A helix-turn-helix protein offers a binder no single kind of chemistry. At this site, nonpolar side chains that favor greasy partners sit among acids, a lysine and polar glutamines and threonines, while loop backbone offers hydrogen bonds to anything that can reach it. A binder has to bury the first group without stranding the others.

The target is a DNA-binding helix-turn-helix protein from Capnocytophaga, and the binder is a nanobody, a single antibody domain that makes contact through three loops, CDR1 to CDR3. The structures are all models, and every verdict on binding comes from computation, not from the bench. Residues are numbered sequentially along each chain, not by an antibody scheme.

Target sequence: MKKYTNLEEATEKVDSVLTKIRKLRLAQQLSCEQMGDILGVDTTTYRRIENGQHRLRVETLITIAKALGTTIYSLLEEPNISHTLAEG

Starting nanobody: QVQLVETGGGLVQAGGSLRLSCAASGRPLSWYNMAWFRQAPGTEREFVALISRGGSTYYADSVKGRFVISRDNDKNMAYLQMNSLKSEDTAIYYCGALYGLDEDLIDNEEMYFYWGQGTQVTVSS

Predicted complex (target, then binder):
Amino acid sequence: MKKYTNLEEATEKVDSVLTKIRKLRLAQQLSCEQMGDILGVDTTTYRRIENGQHRLRVETLITIAKALGTTIYSLLEEPNISHTLAEG
Amino acid sequence: QVQLVETGGGLVQAGGSLRLSCAASGRPLSWYNMAWFRQAPGTEREFVALISRGGSTYYADSVKGRFVISRDNDKNMAYLQMNSLKSEDTAIYYCGALYGLDEDLIDNEEMYFYWGQGTQVTVSS
Repeated sequence: MKKYTNLEEATEKVDSVLTKIRKLRLAQQLSCEQMGDILGVDTTTYRRIENGQHRLRVETLITIAKALGTTIYSLLEEPNISHTLAEG
Repeated sequence: QVQLVETGGGLVQAGGSLRLSCAASGRPLSWYNMAWFRQAPGTEREFVALISRGGSTYYADSVKGRFVISRDNDKNMAYLQMNSLKSEDTAIYYCGALYGLDEDLIDNEEMYFYWGQGTQVTVSS
């Protein structure tokens, strides 16, 4: 059994969340400097978080959601596709 | 971290006017969407007005046409001009700051990161 498959799915989900974060940040015209100020990190560190080059802690995600004027649920939400697979 | 200090509260007769000021320090006011909330005894803190970083304004229905929110980023100040005051406007007024703006959530005090200490406004008959 390969553990990489489950980790790869989680990594793709995190990348999707970071994409939503970047889109919302840009739509709100918020700079990486402002986001860093909220999190207590410098601009470069925030940029690395948003680009997937730094670990995304749950506490960080909660704070980012508040800063973007949204909820953590909205950032994690996925399209509803699973019900078609349950008919078998 | 930004620090916010409200001034300009006081006692005023109904029909009168008052201007509240919110002074920001530690960070540029231009970073924030700025709002005023108020709280009367025994009530929850309620939204009064917001001015966005871009200058768009939003008002609670109860104050539309009587209150004017404004900002002066060069002076690091936000203001609330209150006209035609009524006894129901009696409350402690707080300025608050938030980063992101969703119009559906501007009245939710939990979305604000920083608050001032409040200034009392009392409107007598």

In the starting model, CDR1 placed R27 in a salt bridge with target D37, and W31 beside it. R53 of CDR2 reached the loop at Q28 and Q29. CDR3 covered the rest, from L30 on the target to K66, A67 and G69.

### Mutant 1: Y32F, R53P and F113Y

Three mutations came together. Y32 only grazed target D37. The R53 side chain hydrogen-bonded to Q34 and to the backbone of Q28 and Q29, and lay against L30. F113 packed on I38, K66 and A67.

Predicted affinity fell, and the start remained the current lead. The model gave no reliable placement for the new residues. Proline cannot replace arginine's side-chain hydrogen bonds, which may have contributed, but the three effects cannot be separated.

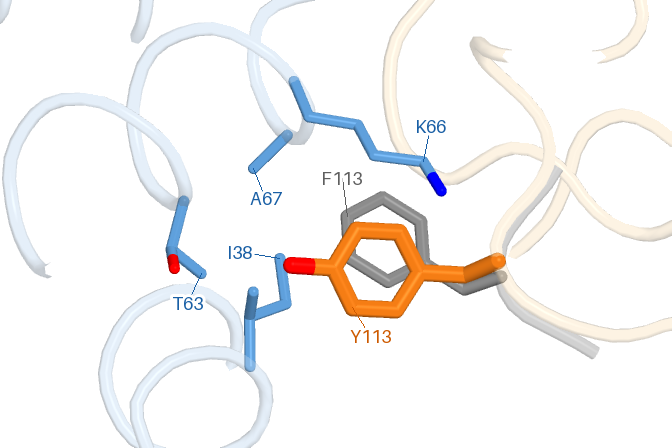
The F113Y mutation, with the old side chain in gray, the new one in orange and target residues I38, T63, K66 and A67 in blue. Throughout, dashed lines are the polar contacts of just the one model drawn; the text counts only contacts that most of the models share.

### Mutant 2: W31S

W31 in CDR1 packed against target E33, Q34 and D37, and its backbone hydrogen-bonded to Q34.

This mutant came out behind in the prediction, so W31 stayed. S31 had no trustworthy position at the interface. Serine is small, and probably could not replace the broad surface that tryptophan had laid over these residues.

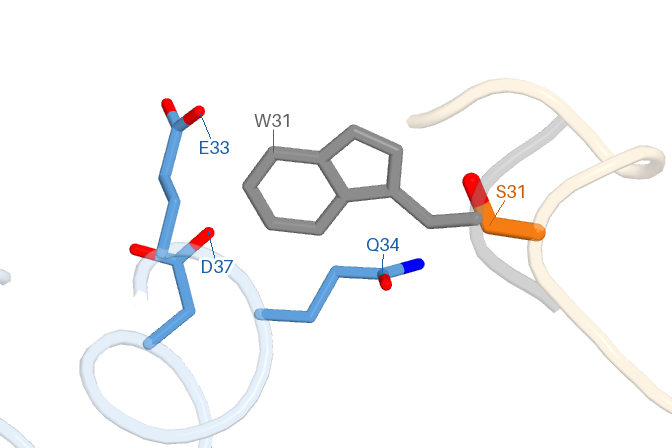
The W31S mutation beside target residues E33, Q34 and D37.

### Mutant 3: Y99F

Y99 in CDR3 packed on target L30, Q34 and I38 and hydrogen-bonded to D37. Phenylalanine keeps the ring but drops the hydroxyl.

Predicted affinity was essentially unchanged, and the start stayed the current lead. F99 kept the packing and added A67, while Y112 gained a backbone hydrogen bond to K66 and Y114 packed on I38. These gains may have offset the lost bond to D37.

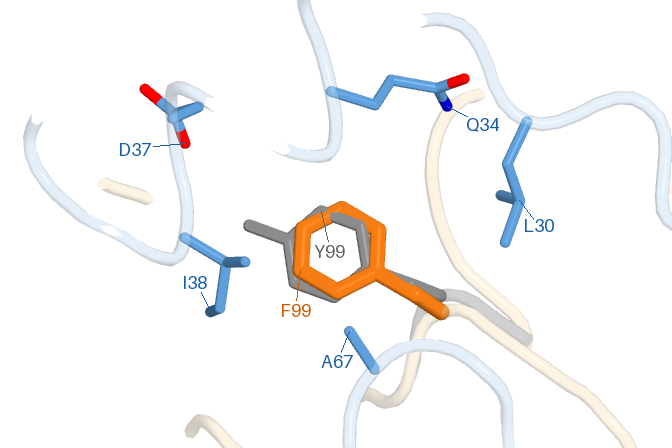
The Y99F mutation, shown with target residues L30, Q34, D37, I38 and A67.

### Mutant 4: Y99H

The same tyrosine was replaced again, this time by histidine, a smaller and more polar ring. The contacts at stake were the same: L30, Q34, I38 and the hydrogen bond to D37.

The change was predicted to diminish binding, and it was dropped. H99 could not be placed with confidence. A likely reason is that a polar ring is a poor match for the nonpolar L30 and I38.

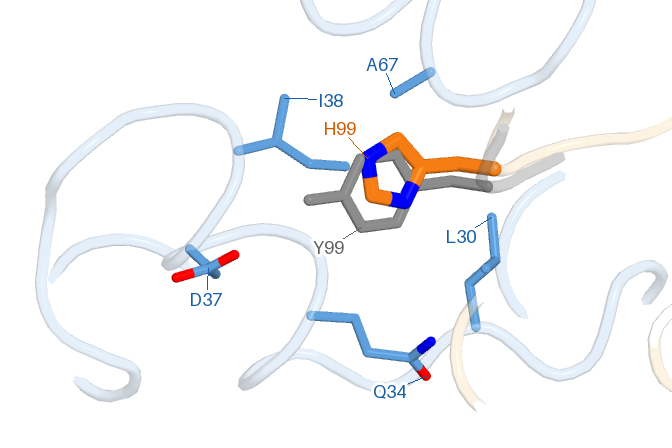
The Y99H mutation, shown with target residues L30, Q34, D37, I38 and A67.

### Mutant 5: Y99L

Here Y99 gave way to leucine, which has neither ring nor hydroxyl, putting the same packing and the D37 hydrogen bond at stake.

Binding was predicted to be boosted by a large margin, and Y99L became the current lead. L99 packed on L30, Q34, M35 and A67. Elsewhere, L105 met T70, F113 reached T63 and the Y112 backbone bonded to K66, while W31 lost its backbone bond to Q34. The compact, nonpolar leucine probably suited this largely greasy patch better than tyrosine did.

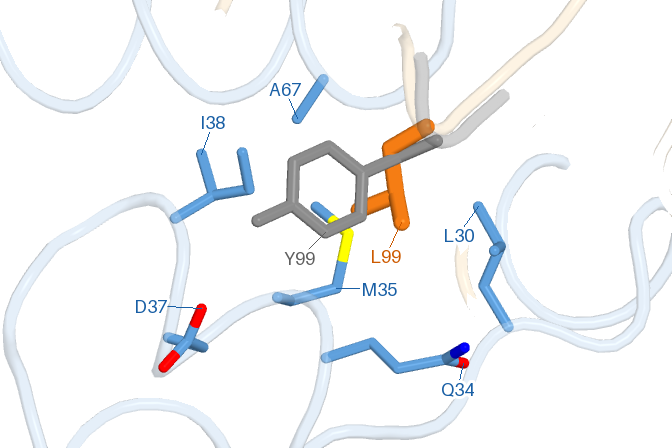
The Y99L mutation among target residues L30, Q34, M35, D37, I38 and A67.

### Mutant 6: W31R, L99Y and N108E

This triple mutant put arginine at 31, returned position 99 to tyrosine and placed an acid at 108. In the current lead, W31 packed on E33, Q34 and D37, L99 packed on L30, Q34, M35 and A67, and N108 had no steady contact.

Predicted affinity dropped sharply, and the lead was kept. None of the three new residues was confidently placed. Arginine's positive charge might have been expected to suit E33 and D37, yet it did not rescue the combination. The contacts cannot say which mutation did the harm.

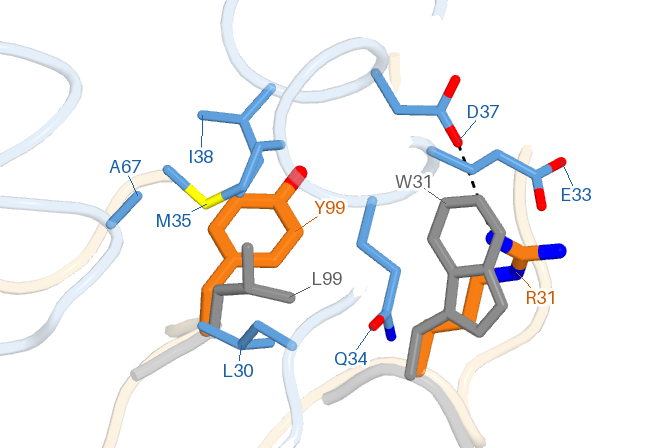
The L99Y and W31R mutations, with target residues L30, E33, Q34, M35, D37, I38 and A67.

### Mutant 7: G100Y

G100, next to L99, has no side chain. It met the target through a backbone-to-backbone hydrogen bond with A67.

Tyrosine here was expected to reduce affinity greatly, and the mutation was not kept. The model no longer gave position 100 a dependable placement. The likely problem is size: a bulky side chain was added where the backbone had sat close to the target.

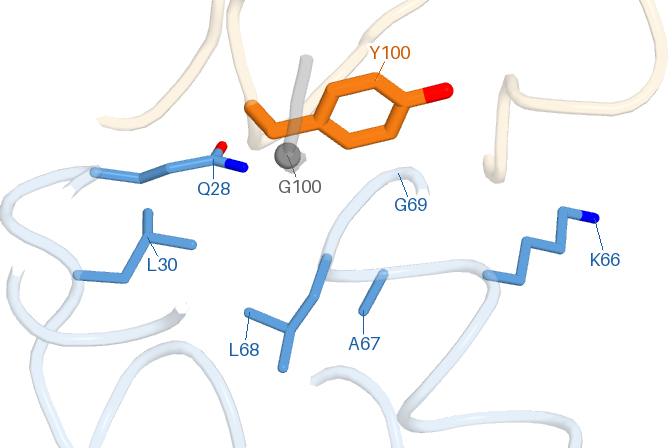
The G100Y mutation near target residues Q28, L30, K66, A67, L68 and G69.

### Mutant 8: E110D

E110 hydrogen-bonded to target K66 through its backbone. Aspartate keeps the negative charge on a shorter side chain.

The prediction barely moved, and the lead stayed as it was. D110 made the same backbone bond to K66. Since that contact does not use the side chain, shortening it probably mattered little.

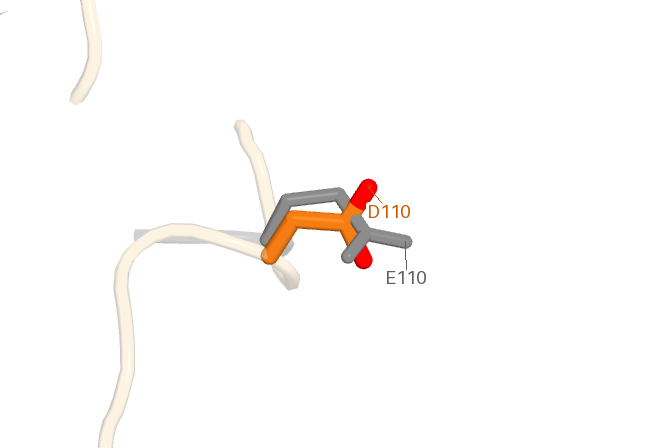
The E110D mutation, with no target residue close enough to be drawn.

### Mutant 9: D102V

D102 in CDR3 did little more than brush target G69. Valine swaps its negative charge for a small nonpolar side chain.

The mutant came out ahead in the prediction, and D102V joined Y99L in the current lead. V102 packed on L24, L68 and T70, and its backbone bonded with that of L68 and G69. Neighbors L101 and E103 also gained backbone bonds, to L68 and G69 respectively, and E103 formed another hydrogen bond to T70. Valine probably suited the nearby leucines better than a charged group.

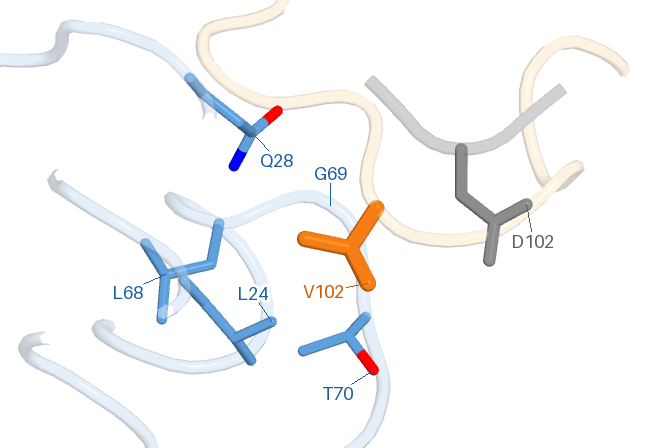
The D102V mutation beside target residues L24, Q28, L68, G69 and T70.

### Mutant 10: Y112I

Y112 had only a light contact with target K66. Isoleucine replaces its aromatic ring with a branched, nonpolar chain.

Predicted affinity fell, and Y112 was retained. Yet I112 gained a backbone bond to K66, and L99 picked up M35 and I38. V102 gained G69 but lost L24 and its backbone bond with L68, as did L101. With gains and losses mixed, the contacts do not clearly explain the result.

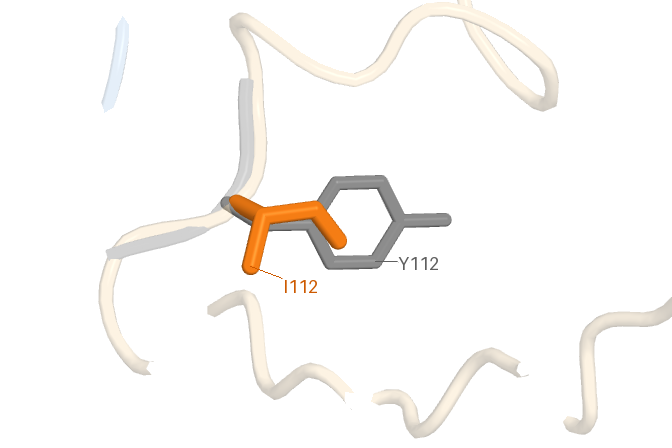
The Y112I mutation, with no target residue near enough to be drawn.

### Mutant 11: V102H

V102 packed on target L24, L68 and T70 and shared backbone bonds with L68 and G69. Histidine is larger and more polar.

This mutation was expected to reduce affinity, and valine stayed. H102 merely skimmed G69, and the neighboring bonds from L101 and E103 disappeared too. A polar ring was probably less at home than valine beside the leucines.

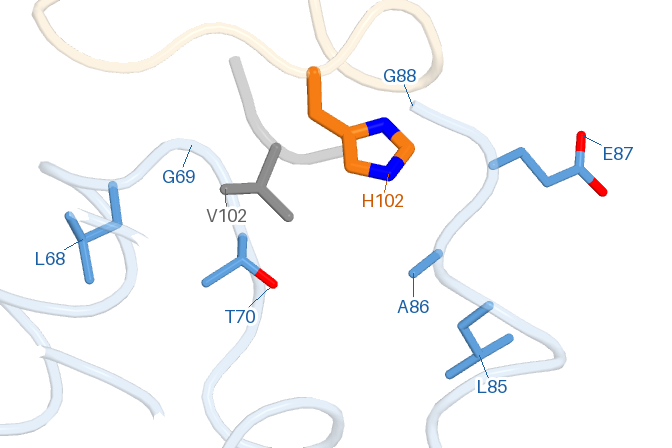
The V102H mutation with target residues L68, G69, T70, L85, A86, E87 and G88.

### Mutant 12: M34I, L98R and Y112F

Three mutations were combined. M34 and L98 had no steady target contact, and Y112 only lightly touched K66.

The combination was predicted to boost binding, and all three mutations entered the current lead alongside Y99L and D102V. The R98 side chain hydrogen-bonded to the backbone of G69, a contact that leucine's side chain cannot make. I34 still had no steady contact, and F112 touched K66 as lightly as before. L99 now also packed on M35 and I38, while V102 swapped L24 and L68 for G69, keeping T70. The gain belongs to the set, since no mutation was tested alone.

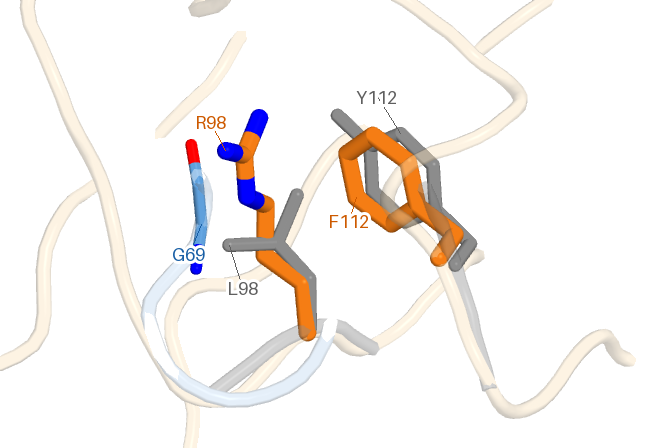
The Y112F and L98R mutations, with target residue G69.

### Mutant 13: R53W

The side chain of R53 hydrogen-bonded to the backbone of target Q28 and Q29. Tryptophan offers a large aromatic surface instead.

Predicted affinity fell steeply, and arginine stayed. W53 made only slight contact with Q29, and a new backbone bond from Q1 to D37 did not make up the difference. Losing arginine's hydrogen bonds to the loop is the likely cause.

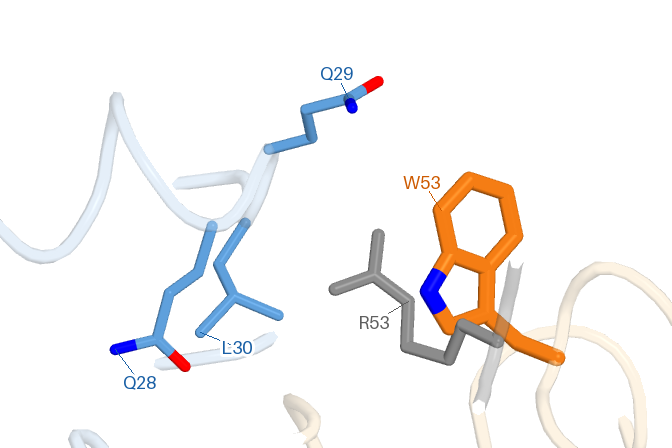
The R53W mutation near target residues Q28, Q29 and L30.

### Mutant 14: E103P

In the current lead, E103 had no steady contact with the target. Proline removes its charge and stiffens the chain.

The predicted outcome was a near tie, so the lead did not change. P103 had no steady contact either, which fits a position with little at stake.

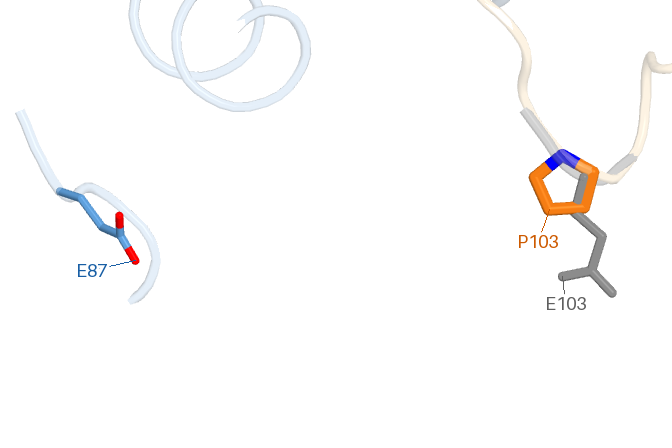
The E103P mutation, shown with target residue E87.

### Mutant 15: E110D

The shorter acid was tried again, now in the newer lead. E110 still used its backbone to bond to target K66.

Again the prediction showed no real difference, and E110 was kept. D110 preserved the backbone bond, consistent with a side chain that contributes little directly.

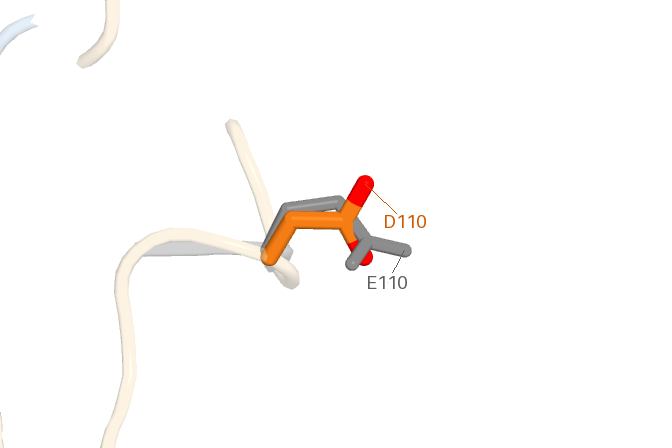
The E110D mutation in the newer lead, with no target residue close enough to be drawn.

### Mutant 16: L99Y

L99 now packed on target L30, Q34, M35, I38 and A67. This mutation restored the original tyrosine, with no other change.

It came out far behind in the prediction, and leucine was retained. Y99 had no dependable pose. The larger, more polar side chain probably fitted poorly where leucine had packed.

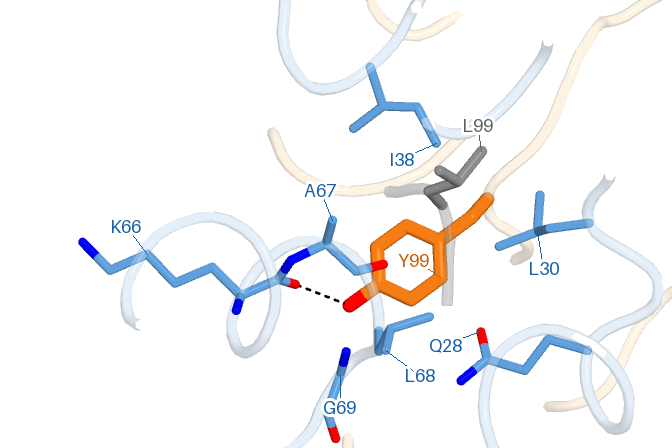
The L99Y mutation, with target residues Q28, L30, I38, K66, A67, L68 and G69.

### Mutant 17: G100S

G100 still shared its backbone bond with target A67. Serine is a far smaller addition than tyrosine.

The mutation was predicted to diminish binding, and glycine stayed. S100 kept the bond to A67 and packed on L68, and Q1, W31 and F112 gained hydrogen bonds to D37, Q34 and K66. However, L99 lost M35 and L105 lost T70. Even a small side chain may have disturbed the neighboring packing.

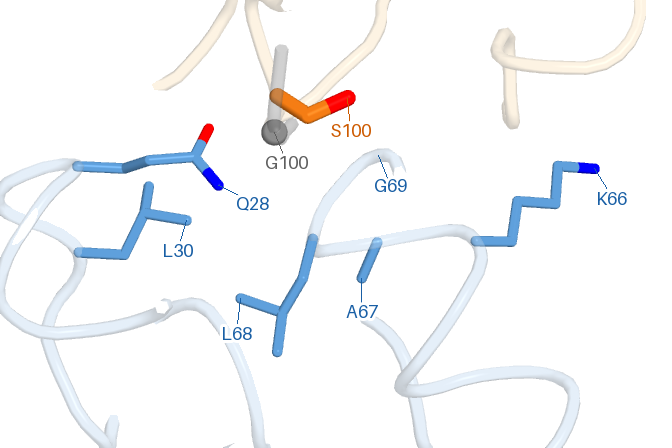
The G100S mutation beside target residues Q28, L30, K66, A67, L68 and G69.

### Mutant 18: L99F, V102I and E110L

L99 packed on target L30, Q34, M35, I38 and A67, V102 on G69 and T70, and E110 bonded to K66 through its backbone. All three were replaced by nonpolar residues.

Predicted affinity fell by a wide margin, and the lead stood. F99 lost M35 but kept its other partners, I102 kept both of its own, and L110 kept the backbone bond. M111 and F112 even gained contacts with K66. The contacts reveal little reason for so large a drop, and no single mutation can be blamed.

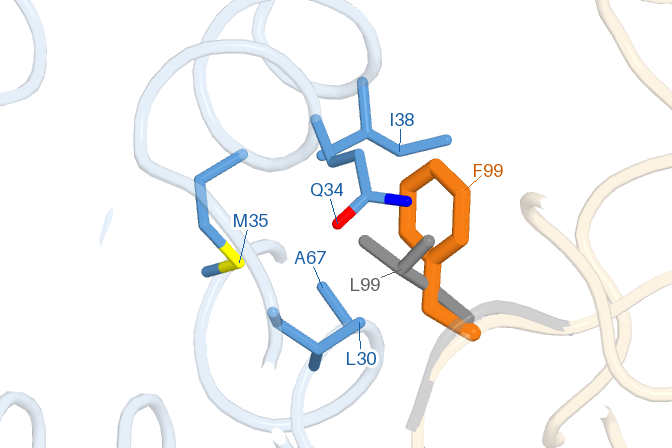
The L99F mutation among target residues L30, Q34, M35, I38 and A67.

### The best design and what this target wants

The overall best was the lead set by mutant 12, carrying M34I, L98R, Y99L, D102V and Y112F. Its predicted affinity was far above that of the start.

Final nanobody: QVQLVETGGGLVQAGGSLRLSCAASGRPLSWYNIAWFRQAPGTEREFVALISRGGSTYYADSVKGRFVISRDNDKNMAYLQMNSLKSEDTAIYYCGARLGLVEDLIDNEEMFFYWGQGTQVTVSS

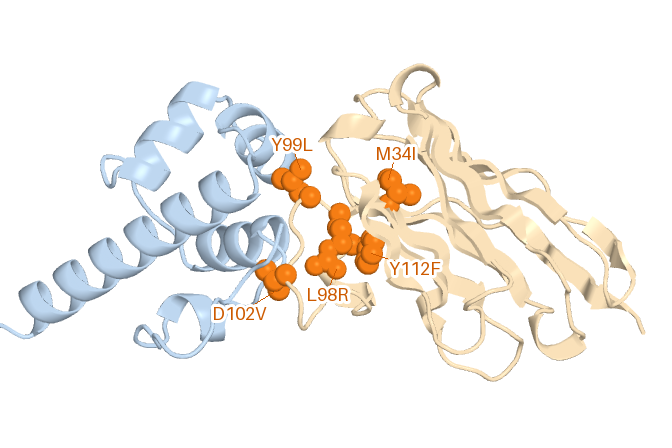
The whole final complex, with the target in pale blue, the binder in pale orange and the side chains that differ from the start as orange spheres.

The predictions favor a compact, nonpolar side chain at position 99, facing target L30, M35, I38 and A67. Leucine did best; tyrosine and histidine did worse, and phenylalanine only matched tyrosine in the starting design. Position 100 favored glycine, with serine costing less than tyrosine. At 102, valine beat both aspartate and histidine; isoleucine was seen only in a losing combination.

Polar contacts mattered at the edges. R53 was worth keeping for its side-chain bonds to the Q28 and Q29 backbone. R98 made a similar bond to G69, though its own value was never isolated. W31 was favored over serine beside E33, Q34 and D37, while R27 kept its salt bridge to D37 and was never varied.

Some positions were more forgiving. Aspartate served as well as glutamate at 110, where the backbone makes the contact, and proline was tolerated at 103. Isoleucine at 112 was unfavorable, and phenylalanine there was tested only in company.

For this target, then, the predictions favor small, greasy side chains in the center and arginines reaching loop backbone at the rim. They advise against bulk at 100, polar rings at 99 or 102, and giving up the arginine at 53.